# A helical minibinder against a Duodenibacillus HU protein

The target is an HU family DNA-binding protein from Duodenibacillus.

Target sequence: MNKAELIRAISDHSGTTRLMAERMLNAFTATVVSECSKGHEVKIVGFGSFFAPVVNKRAGRNPKTGAEVVIQEHRRPRFTAGTGFKAALKQEK

Starting binder sequence: SSKELIKKLREEVAERVAIIRKAISGSGSDTTILITILEGTILLFILKIIAENMGPDDKKKIEELIKELEKAIEEAVKALEKLERQ

All structures and outcomes described here are model predictions, and none comes from an experiment.

## The target's helical face

Round 1 tries K8I+L38V, and predicted binding is weaker than for the reference, the best design so far and at present the starting binder. In the reference, binder Lys8 rests on target Thr83, while binder Leu38 sits among target Ile10, Met24 and Phe28. The variant cannot be placed with confidence, so it has no contacts to compare. Valine is shorter than leucine and may underfill that hydrophobic patch, though either substitution could be responsible.

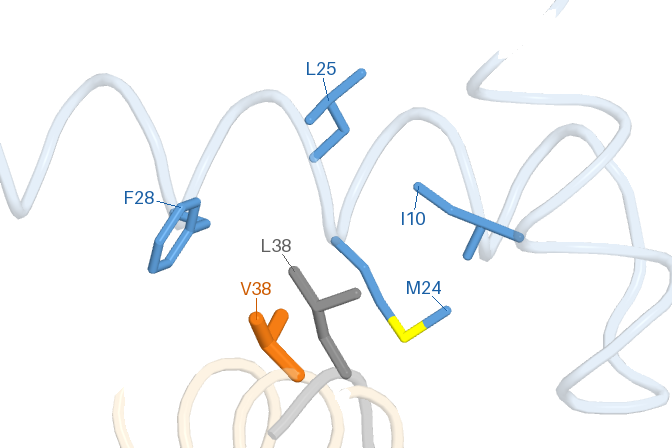
L38V beside target Ile10, Met24, Leu25 and Phe28, with the old side chain gray, the new one orange and target residues blue, as in every close-up. In every panel, a dashed line is a polar contact in that particular model; a bond that most other predictions lack is treated as absent in the text.

Round 2 changes the binder by D30K+I46T, and the prediction is impaired binding. Binder Asp30 starts out in a salt bridge with target Arg23, and binder Ile46 lies against target Phe47 and Gly84. The variant's position is uncertain, but both substitutions are chemically suspect: lysine brings like charges together, and threonine puts a hydroxyl against a nonpolar surface.

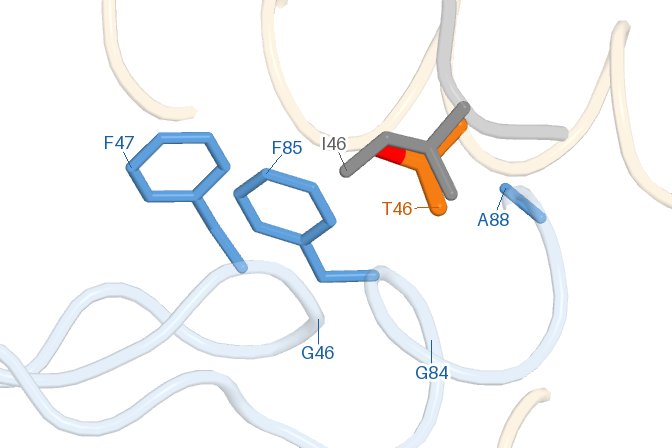
I46T near target Gly46, Phe47, Gly84, Phe85 and Ala88.

In round 3, the predicted verdict on D30E+L38I is detrimental. Both substitutions look conservative, yet no dependable bound arrangement emerges. Glutamate retains the charge that pairs with target Arg23. Isoleucine retains leucine's size but branches closer to the backbone, so it may fit poorly among target Ile10, Met24 and Phe28.

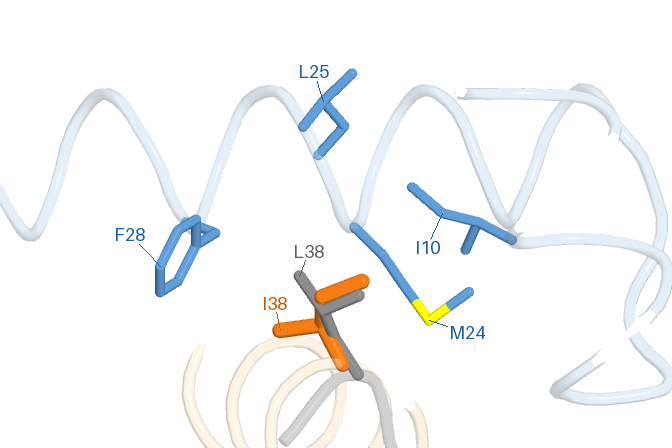
L38I among target Ile10, Met24, Leu25 and Phe28.

In round 4, E15R+L38V makes for a worse binder in the model. Binder Glu15 lies against target Val45 in the reference, and arginine reverses its charge; where the variant sits is unresolved. The setbacks involving binder Leu38 suggest that its shape matters, although it has never been changed alone.

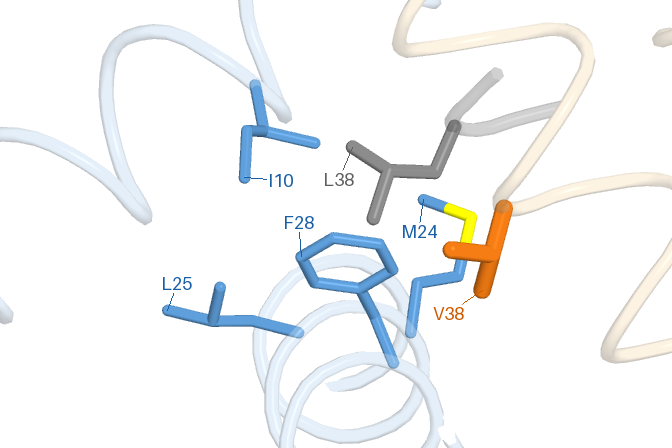
L38V with target Ile10, Met24, Leu25 and Phe28.

With L9H+T41Y in round 5, predicted binding comes out weaker than for the reference. Binder Leu9 only grazes target Gly84, whereas binder Thr41 nestles against target His13 and Ser14. Tyrosine may be too large for that spot, and histidine may disturb the binder's own packing. Without a reliable placement, these remain guesses.

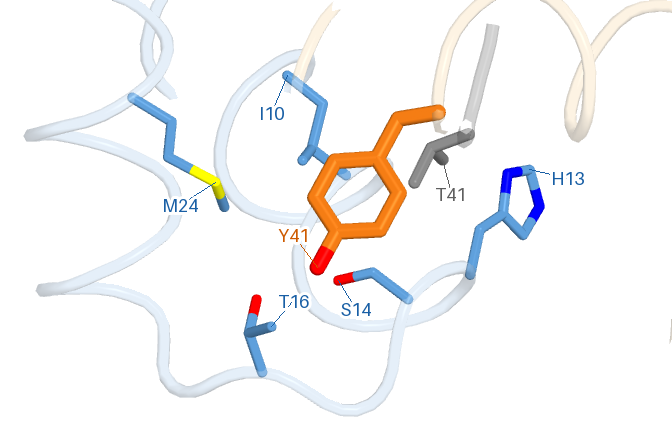
T41Y near target Ile10, His13, Ser14, Thr16 and Met24.

## Target His13, Val45 and Ala88

Judged against the reference, round 6's F45I+N53K confers greatly improved predicted binding. Binder Ile45 keeps the contact that phenylalanine made with target His13. At binder position 53, asparagine lay against target Gln91, whereas lysine hydrogen-bonds to the backbone of target Ala88. A long, positive side chain suits the exposed carbonyls near the end of a helix, which may explain the gain, though Ile45 could contribute too. Both substitutions enter the reference.

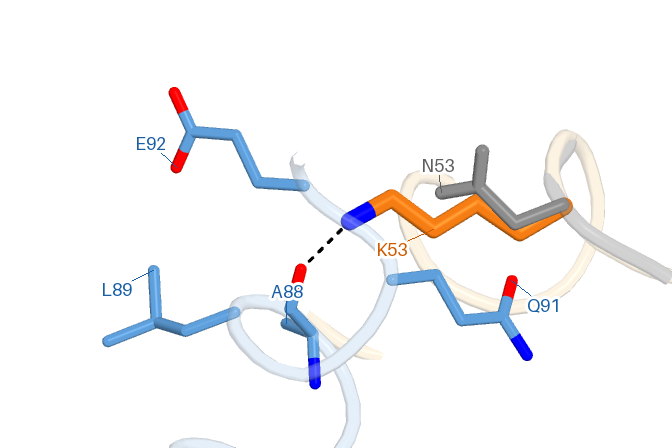
N53K beside target Ala88, Leu89, Gln91 and Glu92.

Round 7 introduces E12K+E39R+I45D, and severe impairment is predicted. In the reference, binder Glu12, Glu39 and Ile45 touch target Val45, Ile44 and His13, respectively. The model finds no convincing way to seat the variant. Turning acids into bases may be unwelcome near target Lys43, and aspartate removes the nonpolar surface offered to His13.

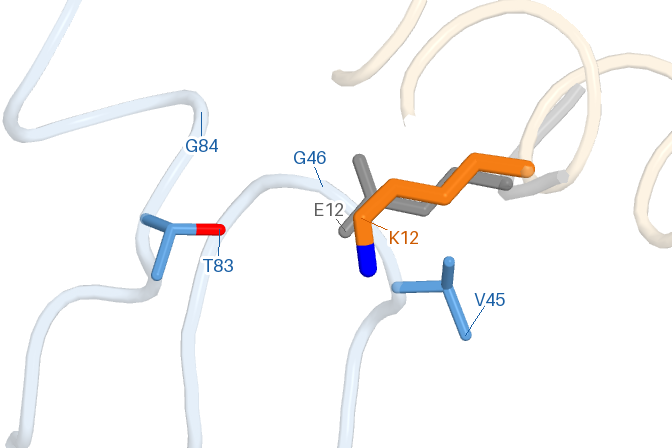
E12K near target Val45, Gly46, Thr83 and Gly84.

The computed verdict on round 8's E12R+E15L is detrimental. Binder Arg12 keeps the contact with target Val45, reaches Gly46 and hydrogen-bonds to Thr83. However, binder Leu15 only brushes Val45, where glutamate sat firmly, and binder Ile50 loses target Gly84. A new hydrogen bond does not guarantee a gain; here the lost packing or negative charge may outweigh it.

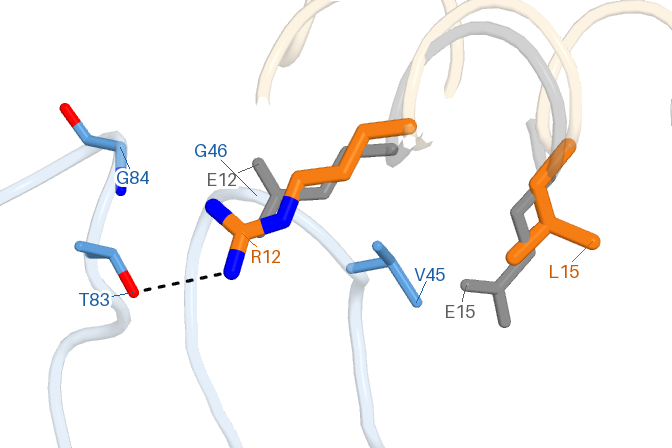
E12R and E15L with target Val45, Gly46, Thr83 and Gly84.

In round 9, T31F+E39L+K53N makes for a much worse predicted binder. Binder Phe31 presses on target Ala27, which threonine only skimmed, and binder Leu39 stays on target Ile44. Binder Leu34 gains target Met20, while binder Ile35 loses target Thr31. Returning binder position 53 to asparagine gives up the hydrogen bond to target Ala88. That fits a role for lysine in round 6, without isolating it.

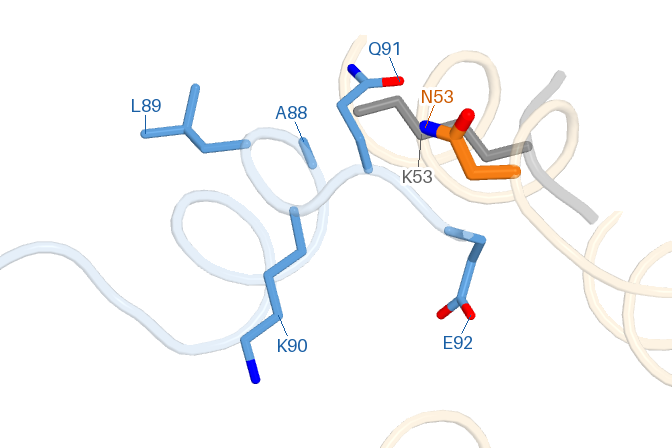
K53N beside target Ala88, Leu89, Lys90, Gln91 and Glu92.

## Target Arg23, Met24 and the strand at Ile44

With D30E+I35V in round 10, modelled binding is about equal to that of the reference, which stays in place. Binder Glu30 preserves the salt bridge to target Arg23. Binder Val35 keeps target Ala27 and trades Thr31 for Phe28. Since glutamate appears acceptable here, L38I becomes the likelier culprit in round 3, although the surrounding design differs.

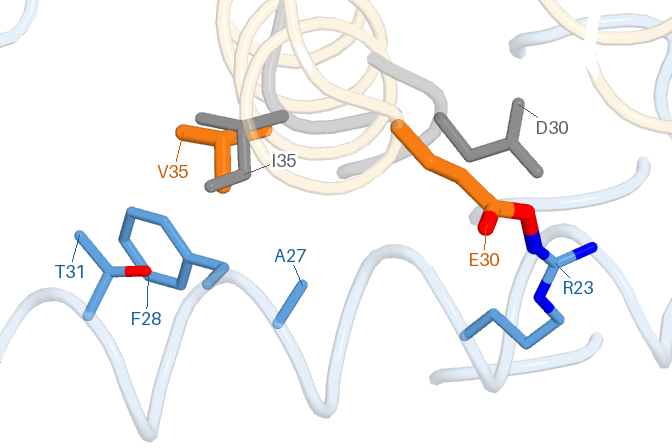
I35V and D30E with target Arg23, Ala27, Phe28 and Thr31.

Compared with the reference, round 11's E12D+E39T confers improved predicted binding, and both substitutions are carried forward. Binder Asp12 still meets target Val45, and binder Thr39 still meets target Ile44, so the contacts do not explain the gain. Shorter side chains may settle more easily here, and threonine spares the hydrophobic Ile44 a charged neighbour.

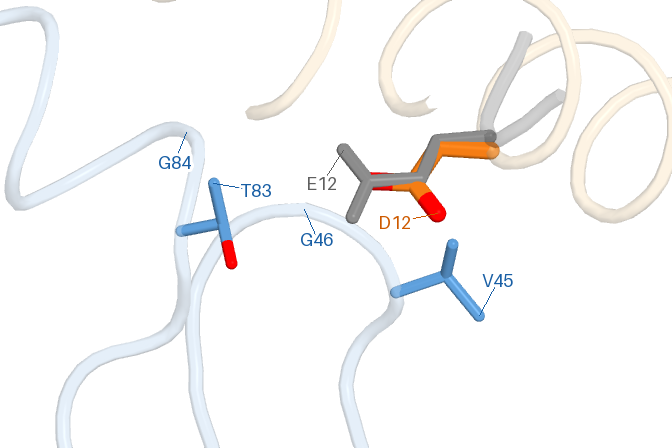
E12D near target Val45, Gly46, Thr83 and Gly84.

Round 12 alters the binder by E15D+L34A, and a large loss of binding is predicted. Binder Asp15 loses steady contact with target Val45. Binder Leu34 lay across target Arg23 and Met24, but alanine just brushes Met20 and Met24. Binder Glu84 picks up target Met20, while binder Ile35 slips off target Thr31. Both shortened side chains probably leave gaps, so trimming is no general recipe.

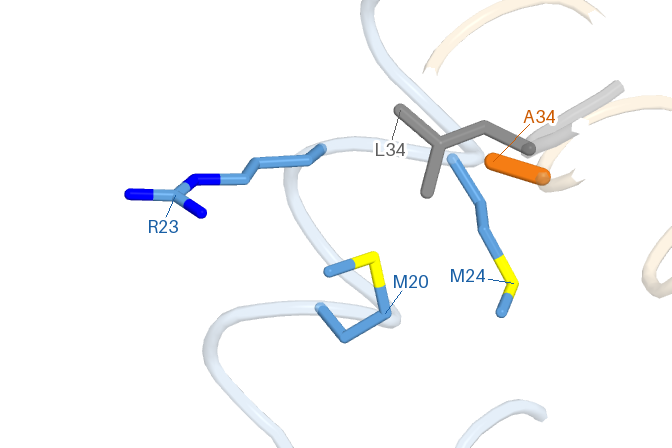
L34A facing target Met20, Arg23 and Met24.

## Hydrophobic packing and the interface rim

For round 13's I45K+I46M+V77I, the predicted verdict is detrimental. Binder Lys45 stays on target His13, and binder Ile77 stays on target Thr16. Binder Met46 keeps target Phe47 and Gly84 and extends to Gly46 and Phe85. The broader contact leaves the decline unexplained; possible costs are a partly buried charge on lysine and the need to immobilize a flexible methionine.

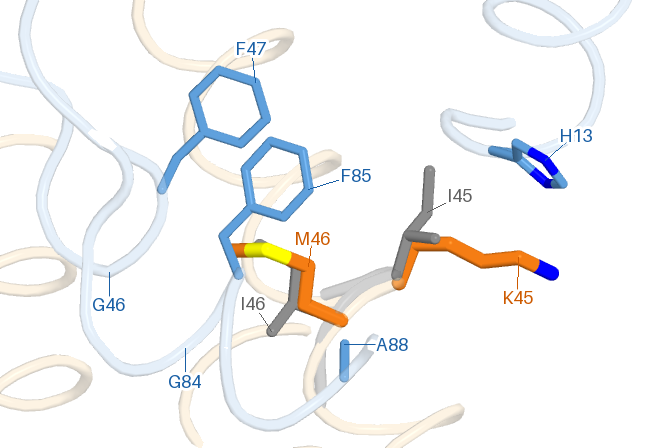
I46M and I45K with target His13, Gly46, Phe47, Gly84, Phe85 and Ala88.

In round 14, L5Y+L38F makes for a far worse binder by prediction. Binder Tyr5 keeps leucine's contact with target Ala87. Binder Phe38 adds target Leu25 to Ile10, Met24 and Phe28, and binder Thr39 gains Phe28, but binder Lys8 loses target Thr83. The bulkier rings may shift how the binder sits. Smaller, differently branched and larger replacements for Leu38 have now all accompanied declines, suggesting a close fit.

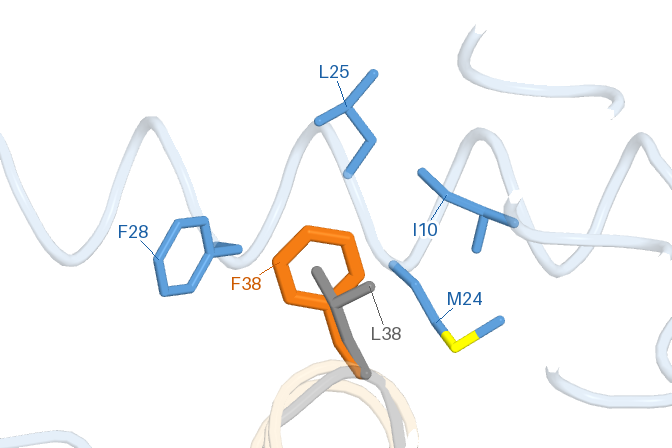
L38F among target Ile10, Met24, Leu25 and Phe28.

With M54K+L80W in round 15, predicted binding roughly matches the reference, so neither substitution is kept. Binder Lys54 forms a salt bridge with target Glu92, where methionine had no lasting contact. Binder Trp80 covers target Met20 as leucine did, and binder Leu34 and Val77 now touch it too. However, the bridge from binder Asp30 to target Arg23 disappears, so gains and losses may cancel.

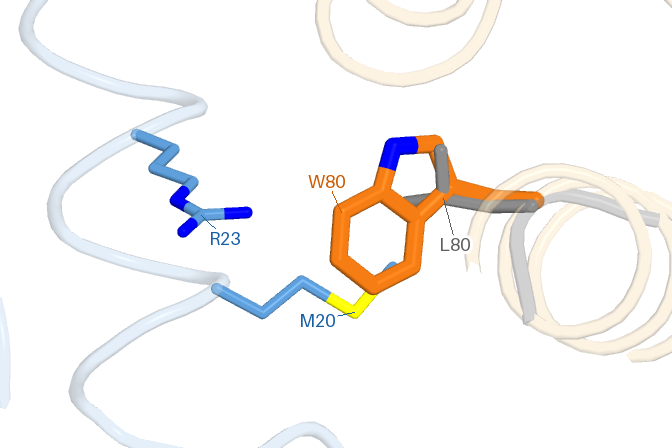
L80W beside target Met20 and Arg23.

Relative to the reference, round 16's I49K+E52K confers no appreciable change in predicted binding and is not adopted. Binder Lys49 loosens isoleucine's contact with target Ala88, binder Lys52 loses glutamate's faint touch on target Glu92, and binder Ile46 gains target Phe85. These positions probably lie at the rim, where a charged tip can reach water.

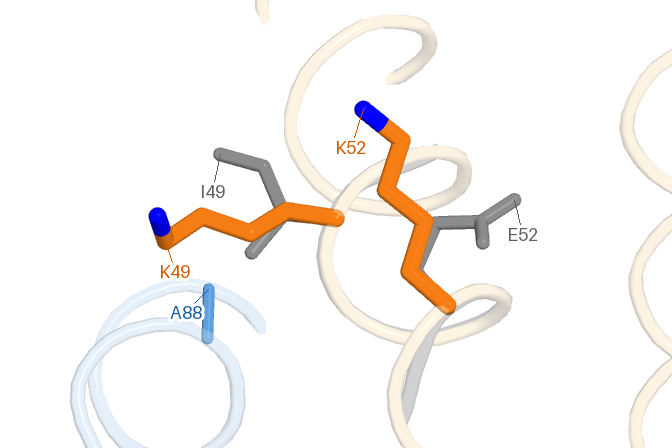
I49K and E52K with target Ala88.

Round 17 brings I35L+I50D, and the model predicts sharply impaired binding. In the reference, binder Ile35 contacts target Ala27 and Thr31, and binder Ile50 covers target Gly84, Ala87 and Ala88. No trustworthy complex emerges for the variant. Aspartate is the stronger suspect, because those small residues offer no partner for a buried charge, though leucine is not cleared.

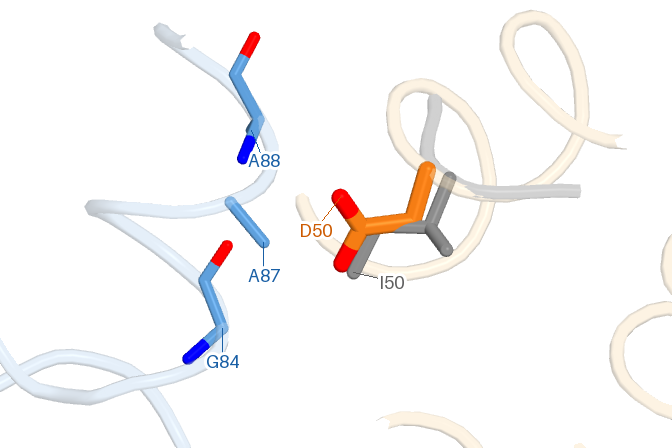
I50D facing target Gly84, Ala87 and Ala88.

## Around target Thr16 and Met20

The predicted verdict on round 18's L9Y+E81F is strongly detrimental. Binder Phe81 settles on target Met20, which glutamate hardly reached. Binder Tyr9 skims target Gly84, as leucine did, and also Ala87. Meanwhile, binder Leu5 loses target Ala87 and binder Lys8 loses target Thr83. As perhaps with histidine in round 5, a ring at position 9 may displace the binder's first helix.

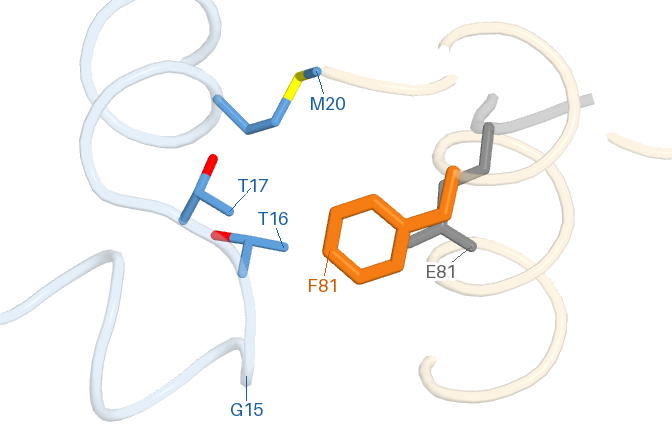
E81F near target Gly15, Thr16, Thr17 and Met20.

In round 19, R16Q+D58N+V77I makes for a much better predicted binder and becomes the reference. Binder Gln16 grazes target Val45, where arginine grazed both Ile44 and Val45, and binder Glu15 gains a salt bridge to target Lys43. Removing the neighbouring positive charge may free Glu15 to pair. Binder position 58 remains without steady target contact, and binder Ile77 rests on target Thr16 as valine did. V77I also appeared in round 13's weaker variant, so its own contribution is unclear.

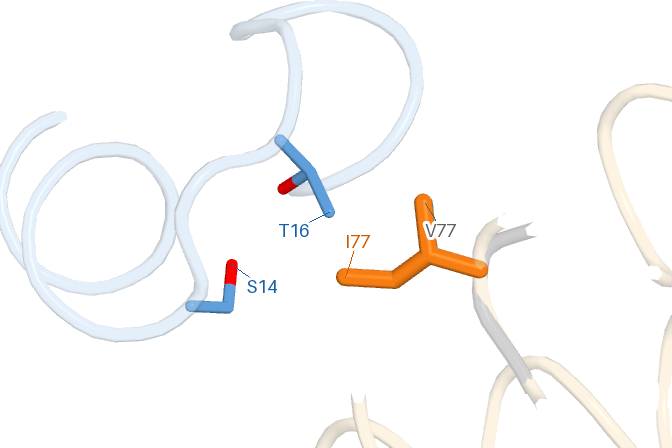
V77I beside target Ser14 and Thr16.

## What this target wants from a binder

The best design overall comes from round 19 and carries E12D+R16Q+E39T+F45I+N53K+D58N+V77I. Its interface is modelled with confidence, and its predicted binding is far better than that of the starting binder.

Final binder sequence: SSKELIKKLREDVAEQVAIIRKAISGSGSDTTILITILTGTILLIILKIIAEKMGPDNKKKIEELIKELEKAIEEAIKALEKLERQ

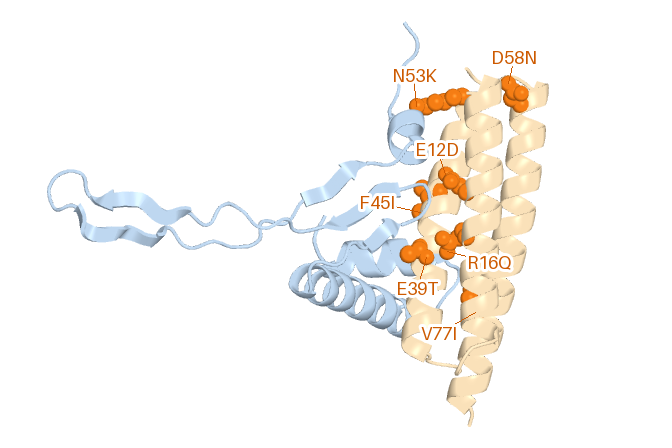
The whole final complex, with the target pale blue, the binder pale orange and side chains that differ from the start as orange spheres.

The predictions favor a closely fitted aliphatic face on the binder's second helix. Binder Leu34 lies on target Arg23 and Met24, Leu38 on Ile10, Met24 and Phe28, Ile42 and Ile46 on Phe47, Ile45 on His13, and Ile50 on Gly84, Ala87 and Ala88. Compact threonines suit binder position 39, against target Ile44, and position 41, against target His13 and Ser14.

Around that core, they favor an acid at binder position 30 for target Arg23, which binder Glu84 also engages, and lysine at 53 for the backbone of target Ala88 and Lys90. Near target Val45 and Lys43, the favored binder combination is aspartate at 12, glutamate at 15 and neutral glutamine at 16. Binder positions 49, 52, 54 and 80 appear more forgiving.

The predictions argue against replacing binder Leu38, shortening Leu34 or Glu15, placing charges at 45 or 50, making 12, 30 or 39 positive, and adding rings at 5, 9 or 41. Because every round combines substitutions, these preferences are inferences. Throughout, the modelled results favor preserving the core's fit over simply adding contacts.